# Antibody substitutions against a putative pterin-4-alpha-carbinolamine dehydratase

The target was a putative pterin-4-alpha-carbinolamine dehydratase from Pseudomonadota: MSEDLASQTCTPCRGGVPPLTPDEAEALLPQAPGWDLVDGATRLERRFSFANFAEALAFVDRVGQLAEEQGHHPEISFGWGHATVSWRTKKIKGLHRNDFIMAVRSGELVG

The starting antibody Fv, numbered sequentially along each chain: VH: EVQLVESGGGLVKPGGSLKLSCAASGFTRYYPEMSWVRQTPEKRLEWVAMIDAASSRIYYPDSVKGRFTISRDNAKNTLYLQMSSLRSEDTAMYYCARSKPAAILAYWGQGTLVTVSA VL: DIQMTQSPASQSASLGESVTITCLASQTIFDNLAWYQQKPGKSPQLLIYAADFLEDGVPSRFSGSGSGTKFSFKISSLQAEDFVSYYCQQDFSYPLTFGGGTKLEIK

Structure prediction before any mutation:
């Protein structure tokens, strides 16, 4: 199947679309190593570690660029030596395929 | 306003090489994904390369893989396509394209013609 | 690779009529489908993205629909400038692929 999330592109999430079920989210999770399903499989979250603040900030900027490119945006908390990135689709109060695409692609930015 | 201007097309013999350029403008803060797309004399559209902002994600179709190399210089806002081992079937109008959210091939230049003929 | 089968290859119609063009994907592409217009001697122009979102500045007589494997593109109340070529394109999976095109001709 051409289900390689890393190569896919986000599209606008339409209203009335149900969020991914926990089973559907669990099936996609192996493609997003290092990410956790949290809040009853309604959010993806991953904490990243760095040597200092400058490296964390540079990573956050790269995630921001990707988010603007794809039109789907995370919540980010970061500080000296760390960044936590959270993906969900607010419109459906849960997870959409976009969230997994972004988790995979943003995780690849730690390089 | 996004503007894309291709250059470097021309007549080349089979087995030859050619390097295309695309001058881009209108970006503000973030660099988009960029692509090359060609249109054959039969009017078929074929995507031939993509590169992301950081030059870390690069894709080609099998028809050009190993012969074409996409690259970019973000400081100059310029996209390149190095073509080698050219064949007659590579004859086409070559377009530069840039992405926007939900559309990988959102904005296109005017094209530059490449003719591969003995 | 995902094959896009576009039909018809050509279509004749009169001013004021409506036409529908179809694209079939060889596997699901969800809603990752775009429609382009190409005037003679010009590059393609994006009309519709994500199956049914109209690009800014595109007249409302153009519309798209579909998801999964079957997609439709409709022009209502044809104007003289609409008698040009149209292409669908999937951007779900690399390699990106296009339909074969539809040339719309005035009767």
């Amino acid at each position: 199947m051409s289900e390689d999330l890393a190569s896919q592109t986000c599209t606008p999430c339409r209203g009335g679309v149900p969020p991914l079920t926990p089973d559907e989210a669990e099936a996609l999770l192996p493609q997003a190593p290092g990410w956790d399903l949290v809040d009853g499989a309604t959010r993806l979250e991953r904490r990243f570690s760095f040597a200092n603040f400058a490296e964390a900030l540079a990573f956050v900027d790269r995630v921001g660029q990707l988010a603007e490119e794809q039109g789907h945006h995370p919540e980010i908390s970061f500080g000296w030596g760390h960044a936590t990135v959270s993906w969900r689709t607010k419109k459906i109060k849960g997870l959409h395929r976009n969230d997994f695409i972004m988790a995979v692609r943003s995780g690849e930015l730690v390089g | 306003e996004v503007q894309l201007v291709e250059s470097g097309g021309g007549l080349v013999k089979p087995g030859g090489s050619l390097k295309l350029s695309c001058a881009a403008s209108g970006f503000t803060r973030y660099y988009p994904e960029m692509s090359w797309v060609r249109q054959t004399p039969e009017k078929r559209l074929e995507w031939v390369a993509m590169i992301d902002a950081a030059s870390s994600r690069i894709y080609y179709p099998d028809s050009v893989k190993g012969r074409f190399t996409i690259s970019r210089d973000n400081a100059k806002n310029t996209l390149y396509l190095q073509m080698s081992s050219l064949r007659s079937e590579d004859t086409a109008m070559y377009y530069c394209a840039r992405s926007k959210p939900a559309a990988i091939l959102a904005y296109w230049g005017q094209g530059t013609l490449v003719t591969v003929s003995a | 690779d995902i094959q896009m089968t576009q039909s018809p290859a050509s279509q004749s119609a009169s001013l004021g009529e409506s036409v529908t063009i179809t694209c079939l994907a060889s596997q699901t592409i969800f809603d990752n489908l775009a429609w382009y217009q190409q005037k003679p001697g010009k590059s393609p122009q994006l009309l519709i993205y994500a199956a049914d979102f109209l690009e800014d500045g595109v007249p409302s007589r153009f519309s798209g629909s579909g998801s999964g494997t079957k997609f439709s593109f409709k022009i209502s109340s044809l104007q003289a400038e609409d008698f040009v070529s149209y292409y669908c394109q999937q951007d779900f999976s690399y390699p990106l692929t296009f339909g074969g095109g539809t040339k719309l001709e005035i009767k």

All structures here were modeled, and all binding outcomes were predicted from those models rather than measured.

## 1. Light-chain p.Ser93Thr

With p.Ser93Thr in light-chain CDR-L3, the candidate ranked about level with the starting design, which remained the incumbent. Serine had made no steady contact, whereas threonine hydrogen-bonded to target Ser7, including its backbone. These bonds may have gained little over bonding to water.

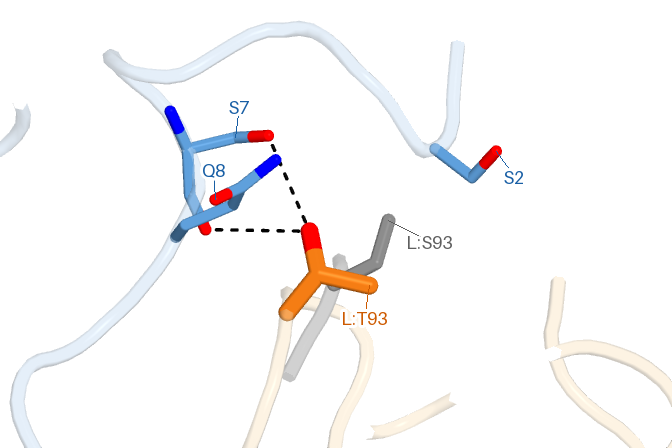
Light-chain p.Ser93Thr near target Ser7 and Gln8, with the old side chain gray, the new one orange and target residues blue. Dashes in these pictures mark polar contacts in a single prediction; a bond that most other predictions lack is treated as absent in the text.

## 2. Light-chain p.Asn32Asp

The CDR-L1 substitution p.Asn32Asp ranked far lower and was dropped. Light-chain Asn32 had rested against target Thr11, but with aspartate the complex could not be modeled reliably. The two side chains are similar in shape, so the added charge or the lost amide donor was the likely problem.

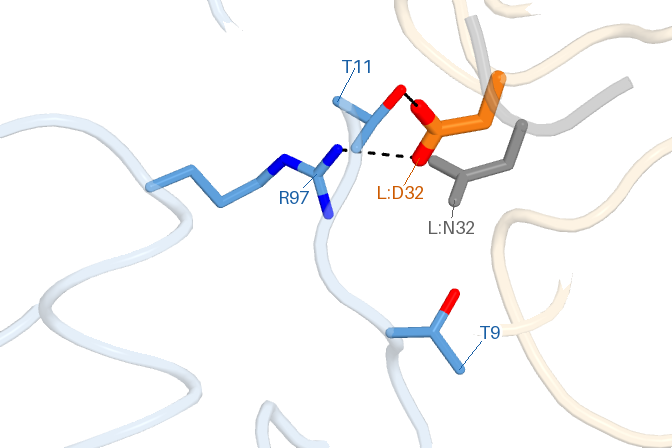
Light-chain p.Asn32Asp with target Thr9, Thr11 and Arg97.

## 3. Light-chain p.Asn32Glu

Light-chain p.Asn32Glu also ranked far below the incumbent and was discarded. Again, no dependable binding arrangement emerged. Since a longer acid fared as poorly as a short one, the site beside target Thr11 appeared to prefer a neutral amide, despite the positive target Arg97 nearby.

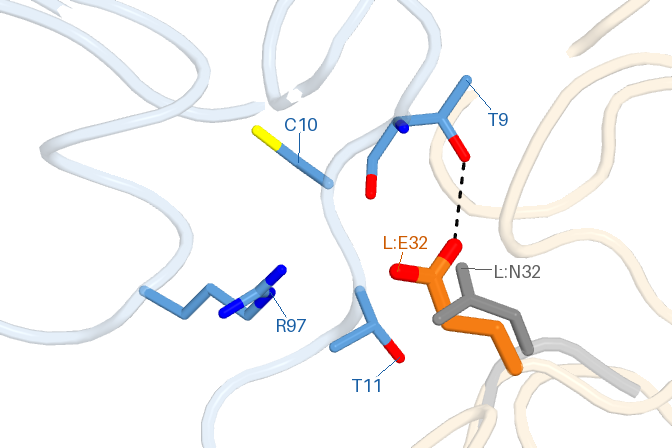
Light-chain p.Asn32Glu with target Thr9, Cys10, Thr11 and Arg97.

## 4. Heavy-chain p.Pro101Ile / light-chain p.Asp31Asn

Heavy-chain p.Pro101Ile / light-chain p.Asp31Asn ranked higher and became the incumbent. In CDR-H3, proline had touched target Gln70 and Gly71; isoleucine bridged Gly71 and Pro12, whose ring suits a hydrophobic partner. In CDR-L1, Asn31 traded aspartate's salt bridge with target Arg14 for a hydrogen bond to the Pro12 backbone. The backbone hydrogen bond with Arg14 passed from light-chain Ala50 to Asp52. Either substitution could have contributed.

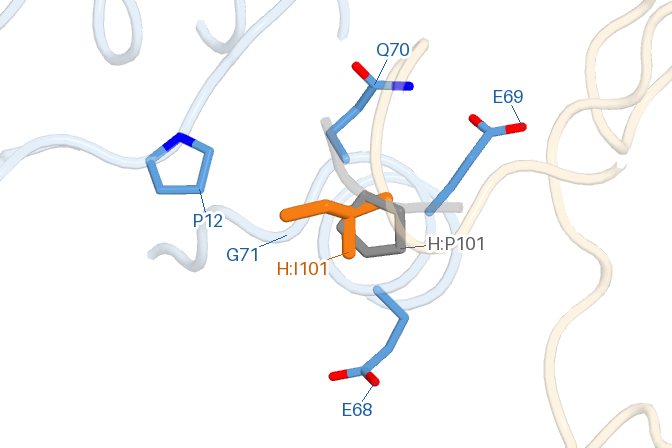
Heavy-chain p.Pro101Ile with target Pro12, Gln70 and Gly71.

## 5. Light-chain p.Asn31Asp / p.Ser93Thr

A lower ranking followed light-chain p.Asn31Asp / p.Ser93Thr, so the incumbent stood. Asp31 recovered the salt bridge to target Arg14 but gave up the Pro12 backbone bond, while Thr93 again bonded to target Ser7. Because Thr93 alone had made little difference earlier, the reversion at position 31 was the likelier cause. An amide can donate to a backbone carbonyl, which a carboxylate cannot.

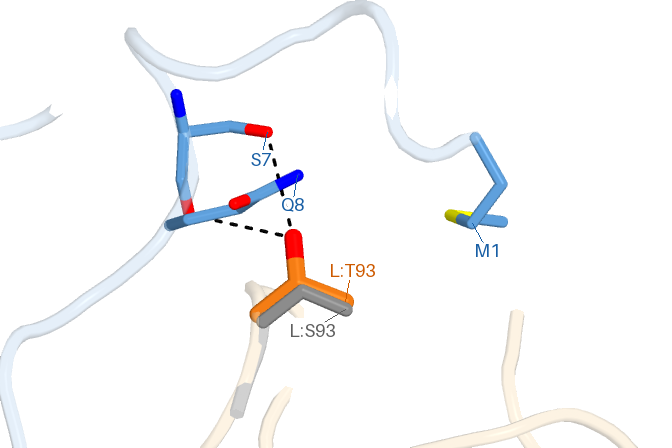
Light-chain p.Ser93Thr with target Met1, Ser7 and Gln8.

## 6. Heavy-chain p.Asp52Arg / p.Ile101Ala

The heavy-chain pair p.Asp52Arg / p.Ile101Ala ranked much lower and was not kept. In CDR-H2, Asp52 had sat near the like-charged target Glu69; arginine lay against target Arg105 instead, exchanging one possible repulsion for another. Ala101 lost isoleucine's packing with target Pro12 and only grazed Glu69, Gln70 and Gly71. Both changes plausibly hurt.

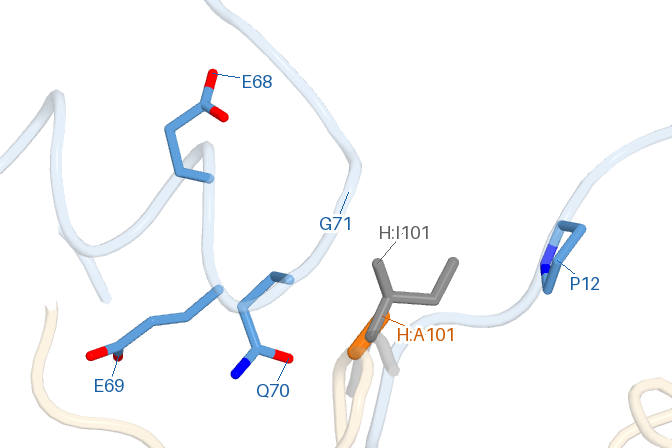
Heavy-chain p.Ile101Ala with target Pro12, Glu69, Gln70 and Gly71.

## 7. Heavy-chain p.Ile104Thr / light-chain p.Tyr49Ile

The incumbent stayed after heavy-chain p.Ile104Thr / light-chain p.Tyr49Ile ranked far lower. CDR-H3 Ile104 had brushed target Thr11 and Pro12, but threonine held no stable contact. At framework position 49, isoleucine still touched Pro12, as tyrosine had. Heavy-chain Ile101 lost both Pro12 and Gly71, suggesting that one or both replaced residues had supported the CDR-H3 loop.

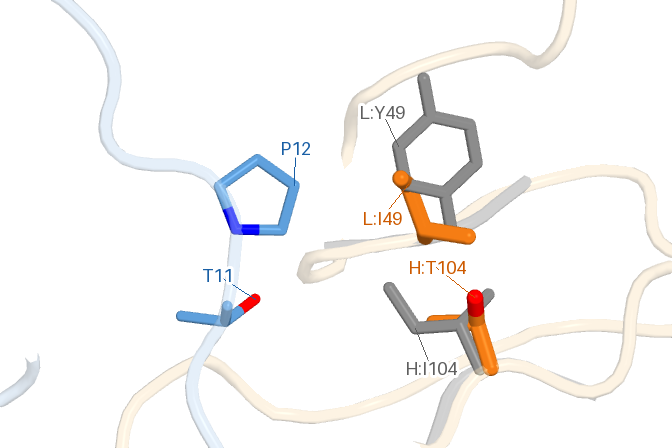
Light-chain p.Tyr49Ile and heavy-chain p.Ile104Thr with target Thr11 and Pro12.

## 8. Heavy-chain p.Ile104Pro / light-chain p.Phe92Tyr

Combining heavy-chain p.Ile104Pro / light-chain p.Phe92Tyr gave a far lower-ranking candidate, which was set aside. No reliable complex was predicted. In the incumbent, CDR-L3 Phe92 lay against target Gln8 and Arg97 and shared a backbone hydrogen bond with Thr9. Proline might have distorted CDR-H3, or the tyrosine hydroxyl might have fitted poorly; their effects could not be separated.

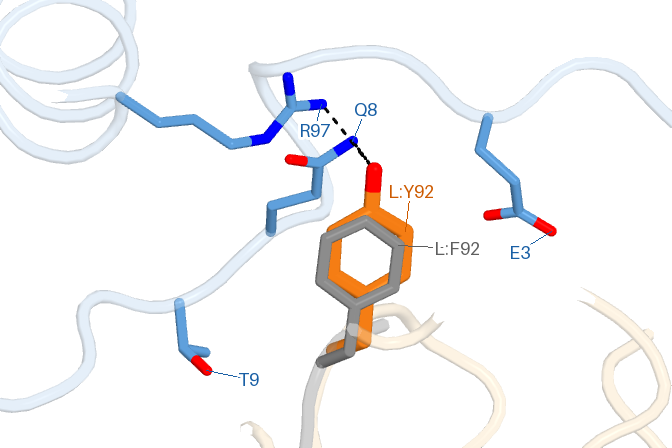
Light-chain p.Phe92Tyr with target Gln8, Thr9 and Arg97.

## 9. Light-chain p.Ala50Leu

On its own, p.Ala50Leu in light-chain CDR-L2 ranked far lower and was rejected. Leucine kept alanine's contact with target Pro12 and added a backbone hydrogen bond with Arg14. However, heavy-chain Ile101 and light-chain Asn31 lost their hold on Pro12, and heavy-chain Ala102 left target Cys10. The larger side chain apparently displaced its neighbors from this target loop.

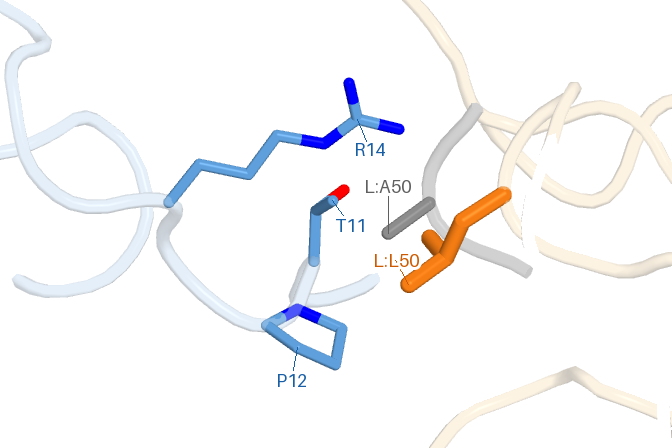
Light-chain p.Ala50Leu with target Thr11, Pro12 and Arg14.

## 10. Heavy-chain p.Tyr31Lys / light-chain p.Tyr49Arg

Heavy-chain p.Tyr31Lys / light-chain p.Tyr49Arg ranked far beneath the incumbent and went no further. In CDR-H1, tyrosine had grazed target Glu69; lysine made a backbone hydrogen bond with Gln65 but no salt bridge. Arg49 lost tyrosine's packing against target Pro12, and heavy-chain Ile101 and Ala102 lost Pro12 and Cys10, respectively. Weaker packing around that loop was a plausible cause, though neither substitution was isolated.

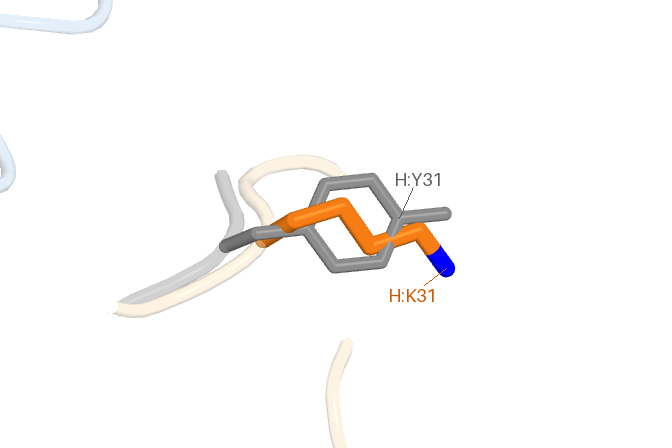
Heavy-chain p.Tyr31Lys, with no target residue close enough to be drawn.

## 11. Light-chain p.Ala50Tyr

Light-chain p.Ala50Tyr ranked far lower, leaving the incumbent unchanged. Like leucine, tyrosine touched target Pro12 and made a backbone bond with Arg14, while heavy-chain Ile101 and Ala102 lost Pro12 and Cys10. New hydrogen bonds from light-chain Asn32 to target Thr9 and Cys10 did not compensate. With aliphatic and aromatic replacements behaving alike, size seemed to be the constraint.

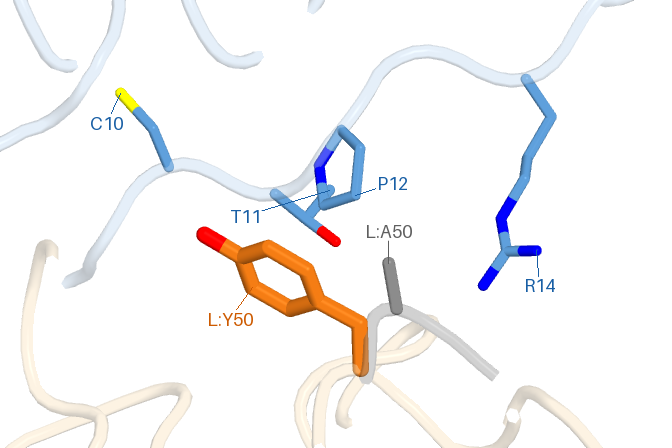
Light-chain p.Ala50Tyr with target Cys10, Thr11, Pro12 and Arg14.

## 12. Heavy-chain p.Tyr59Asn / light-chain p.Phe30Tyr

The ranking hardly moved with heavy-chain p.Tyr59Asn / light-chain p.Phe30Tyr, and the incumbent was retained. CDR-H2 Asn59 lost tyrosine's hydrogen bond to the target Ala6 backbone. CDR-L1 Tyr30 lay against target Arg97, just as phenylalanine had. Unless the effects canceled, neither the Ala6 bond nor the added hydroxyl mattered much.

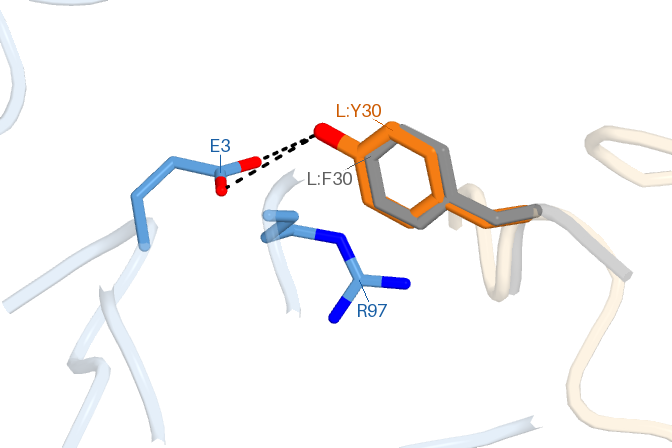
Light-chain p.Phe30Tyr with target Glu3 and Arg97.

## 13. Heavy-chain p.Asp52Asn

The single heavy-chain substitution p.Asp52Asn ranked higher and was carried forward as the incumbent. Aspartate had placed a negative charge close to target Glu69, whereas asparagine merely brushed that residue. No new bond appeared, so relief of repulsion was the likely benefit. A neutral amide also avoided the positive charge that arginine had brought near target Arg105 in candidate 6.

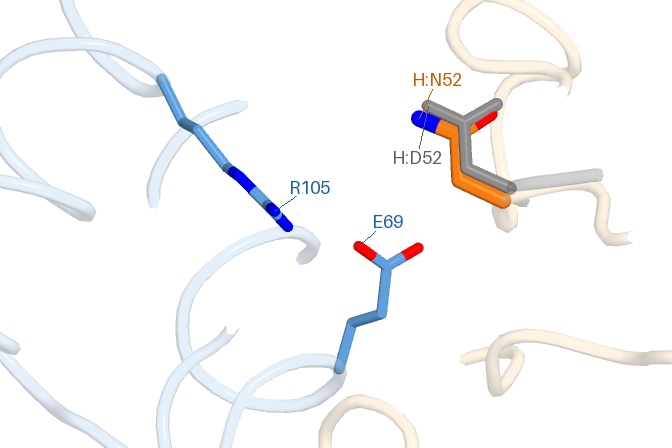
Heavy-chain p.Asp52Asn with target Glu69 and Arg105.

## 14. Heavy-chain p.Ile101Asn / p.Ala102His

Against the new incumbent, heavy-chain p.Ile101Asn / p.Ala102His ranked far lower and was dropped. Asn101 replaced packing against target Pro12, Gln70 and Gly71 with a backbone hydrogen bond to Gly71. His102 reached Pro12 but lost alanine's contacts with Cys10 and Gln70 and its backbone bond with Glu69. This more polar CDR-H3 probably fitted less snugly between the two target segments.

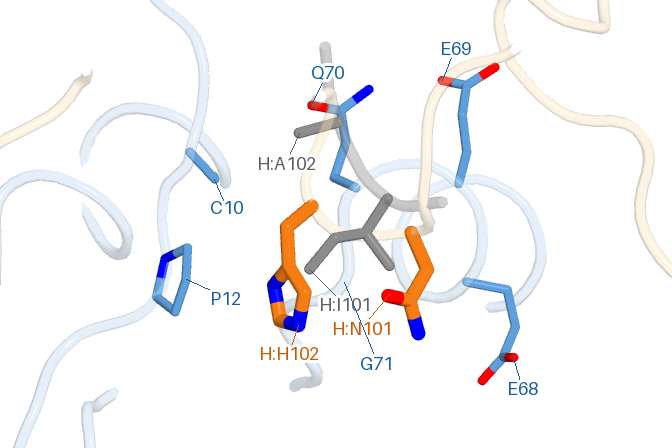
Heavy-chain p.Ile101Asn / p.Ala102His with target Cys10, Pro12, Glu69, Gln70 and Gly71.

## 15. Heavy-chain p.Ala102Tyr / light-chain p.Asn32Ser

Heavy-chain p.Ala102Tyr / light-chain p.Asn32Ser ranked much lower and was not adopted. Tyr102 spread across target Cys10, Thr11, Pro12 and Gln70, and its backbone bond shifted from Glu69 to Gln70. The shorter Ser32 lost asparagine's hydrogen bond to the target Thr9 backbone and only skimmed Thr11 and Arg97. Crowding at 102, the missing amide at 32, or both could have outweighed the broader contact.

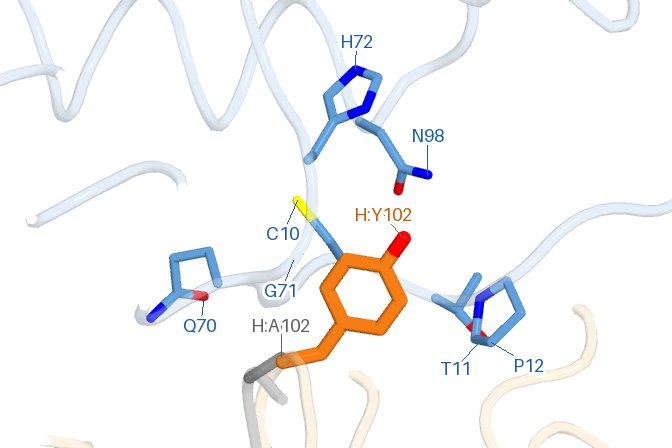
Heavy-chain p.Ala102Tyr with target Cys10, Thr11, Pro12 and Gln70.

## 16. Heavy-chain p.Pro32Phe / light-chain p.Phe30Gly

With heavy-chain p.Pro32Phe / light-chain p.Phe30Gly, the candidate ranked higher and took over as incumbent. In CDR-H1, proline had made no lasting contact, and phenylalanine only grazed target Glu69. Packing against target Gln65 passed from heavy-chain Tyr30 to Tyr31. Light-chain Gly30 gave up phenylalanine's contact with target Arg97. The contacts did not explain the gain, although either substitution might have let its loop settle differently.

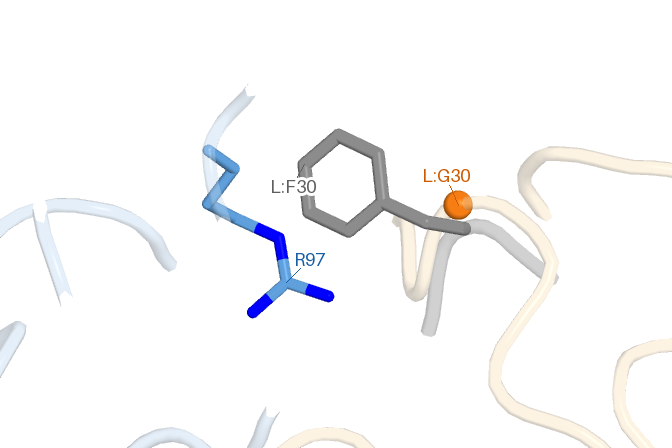
Light-chain p.Phe30Gly with target Arg97.

## 17. Light-chain p.Gln27Glu / p.Phe92Asn

Light-chain p.Gln27Glu / p.Phe92Asn ranked lower, and the incumbent held. CDR-L1 position 27 had no steady target contact before or after. Asn92 preserved the backbone bond with target Thr9 but lost the ring's packing against Gln8 and Arg97. That loss was the more evident explanation, though the added charge at 27 could not be excluded.

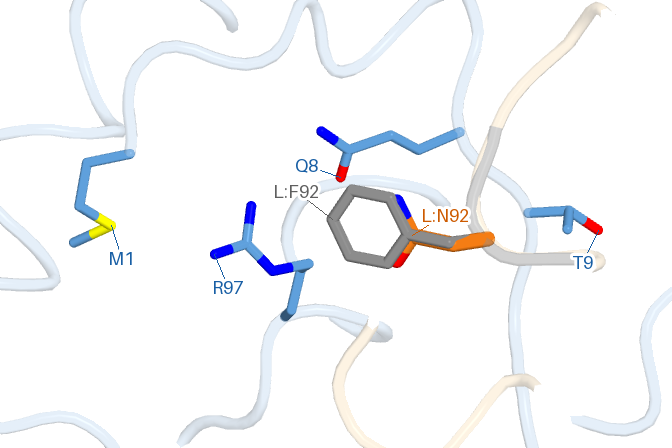
Light-chain p.Phe92Asn with target Gln8, Thr9 and Arg97.

## The final design

Candidate 16 was the best overall, ranking far higher than the start with a confidently predicted interface. It carried heavy-chain p.Pro32Phe / p.Asp52Asn / p.Pro101Ile and light-chain p.Phe30Gly / p.Asp31Asn.

Its sequence was: VH: EVQLVESGGGLVKPGGSLKLSCAASGFTRYYFEMSWVRQTPEKRLEWVAMINAASSRIYYPDSVKGRFTISRDNAKNTLYLQMSSLRSEDTAMYYCARSKIAAILAYWGQGTLVTVSA VL: DIQMTQSPASQSASLGESVTITCLASQTIGNNLAWYQQKPGKSPQLLIYAADFLEDGVPSRFSGSGSGTKFSFKISSLQAEDFVSYYCQQDFSYPLTFGGGTKLEIK

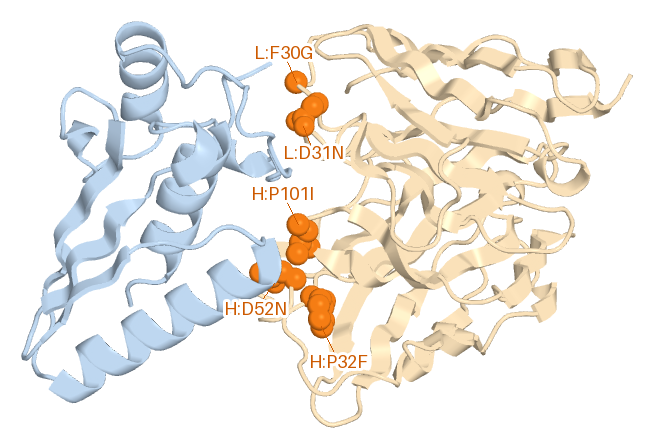
The whole final complex, with the target pale blue, the binder pale orange and side chains that differ from the start as orange spheres.

## What the predictions favored

The predictions favored a close fit around the target loop from Gln8 to Arg14. Target Pro12 was enclosed by hydrophobic and aromatic side chains: heavy-chain Ile101 and Ile104, and light-chain Tyr49, Ala50 and Phe53. Small residues were preferred at light-chain 50 and, less certainly, at heavy-chain 102 beside target Cys10.

Neutral amides at light-chain 31 and 32 suited the backbone of target Pro12 and Thr9, while a phenyl ring at light-chain 92 covered target Gln8 and Arg97. On the helical surface, a neutral amide was favored at heavy-chain 52, near target Glu69 and Arg105. Salt bridges persisted from heavy-chain Glu33 to target Arg105, heavy-chain Arg57 to Glu108, and light-chain Asp52 to Arg14, but these binder residues were never varied.

The models argued against acids at light-chain 32 and probably 31, charge at heavy-chain 52, and bulk at light-chain 50. Extra hydrogen bonds did not rescue candidates that pulled heavy-chain Ile101 away from target Pro12.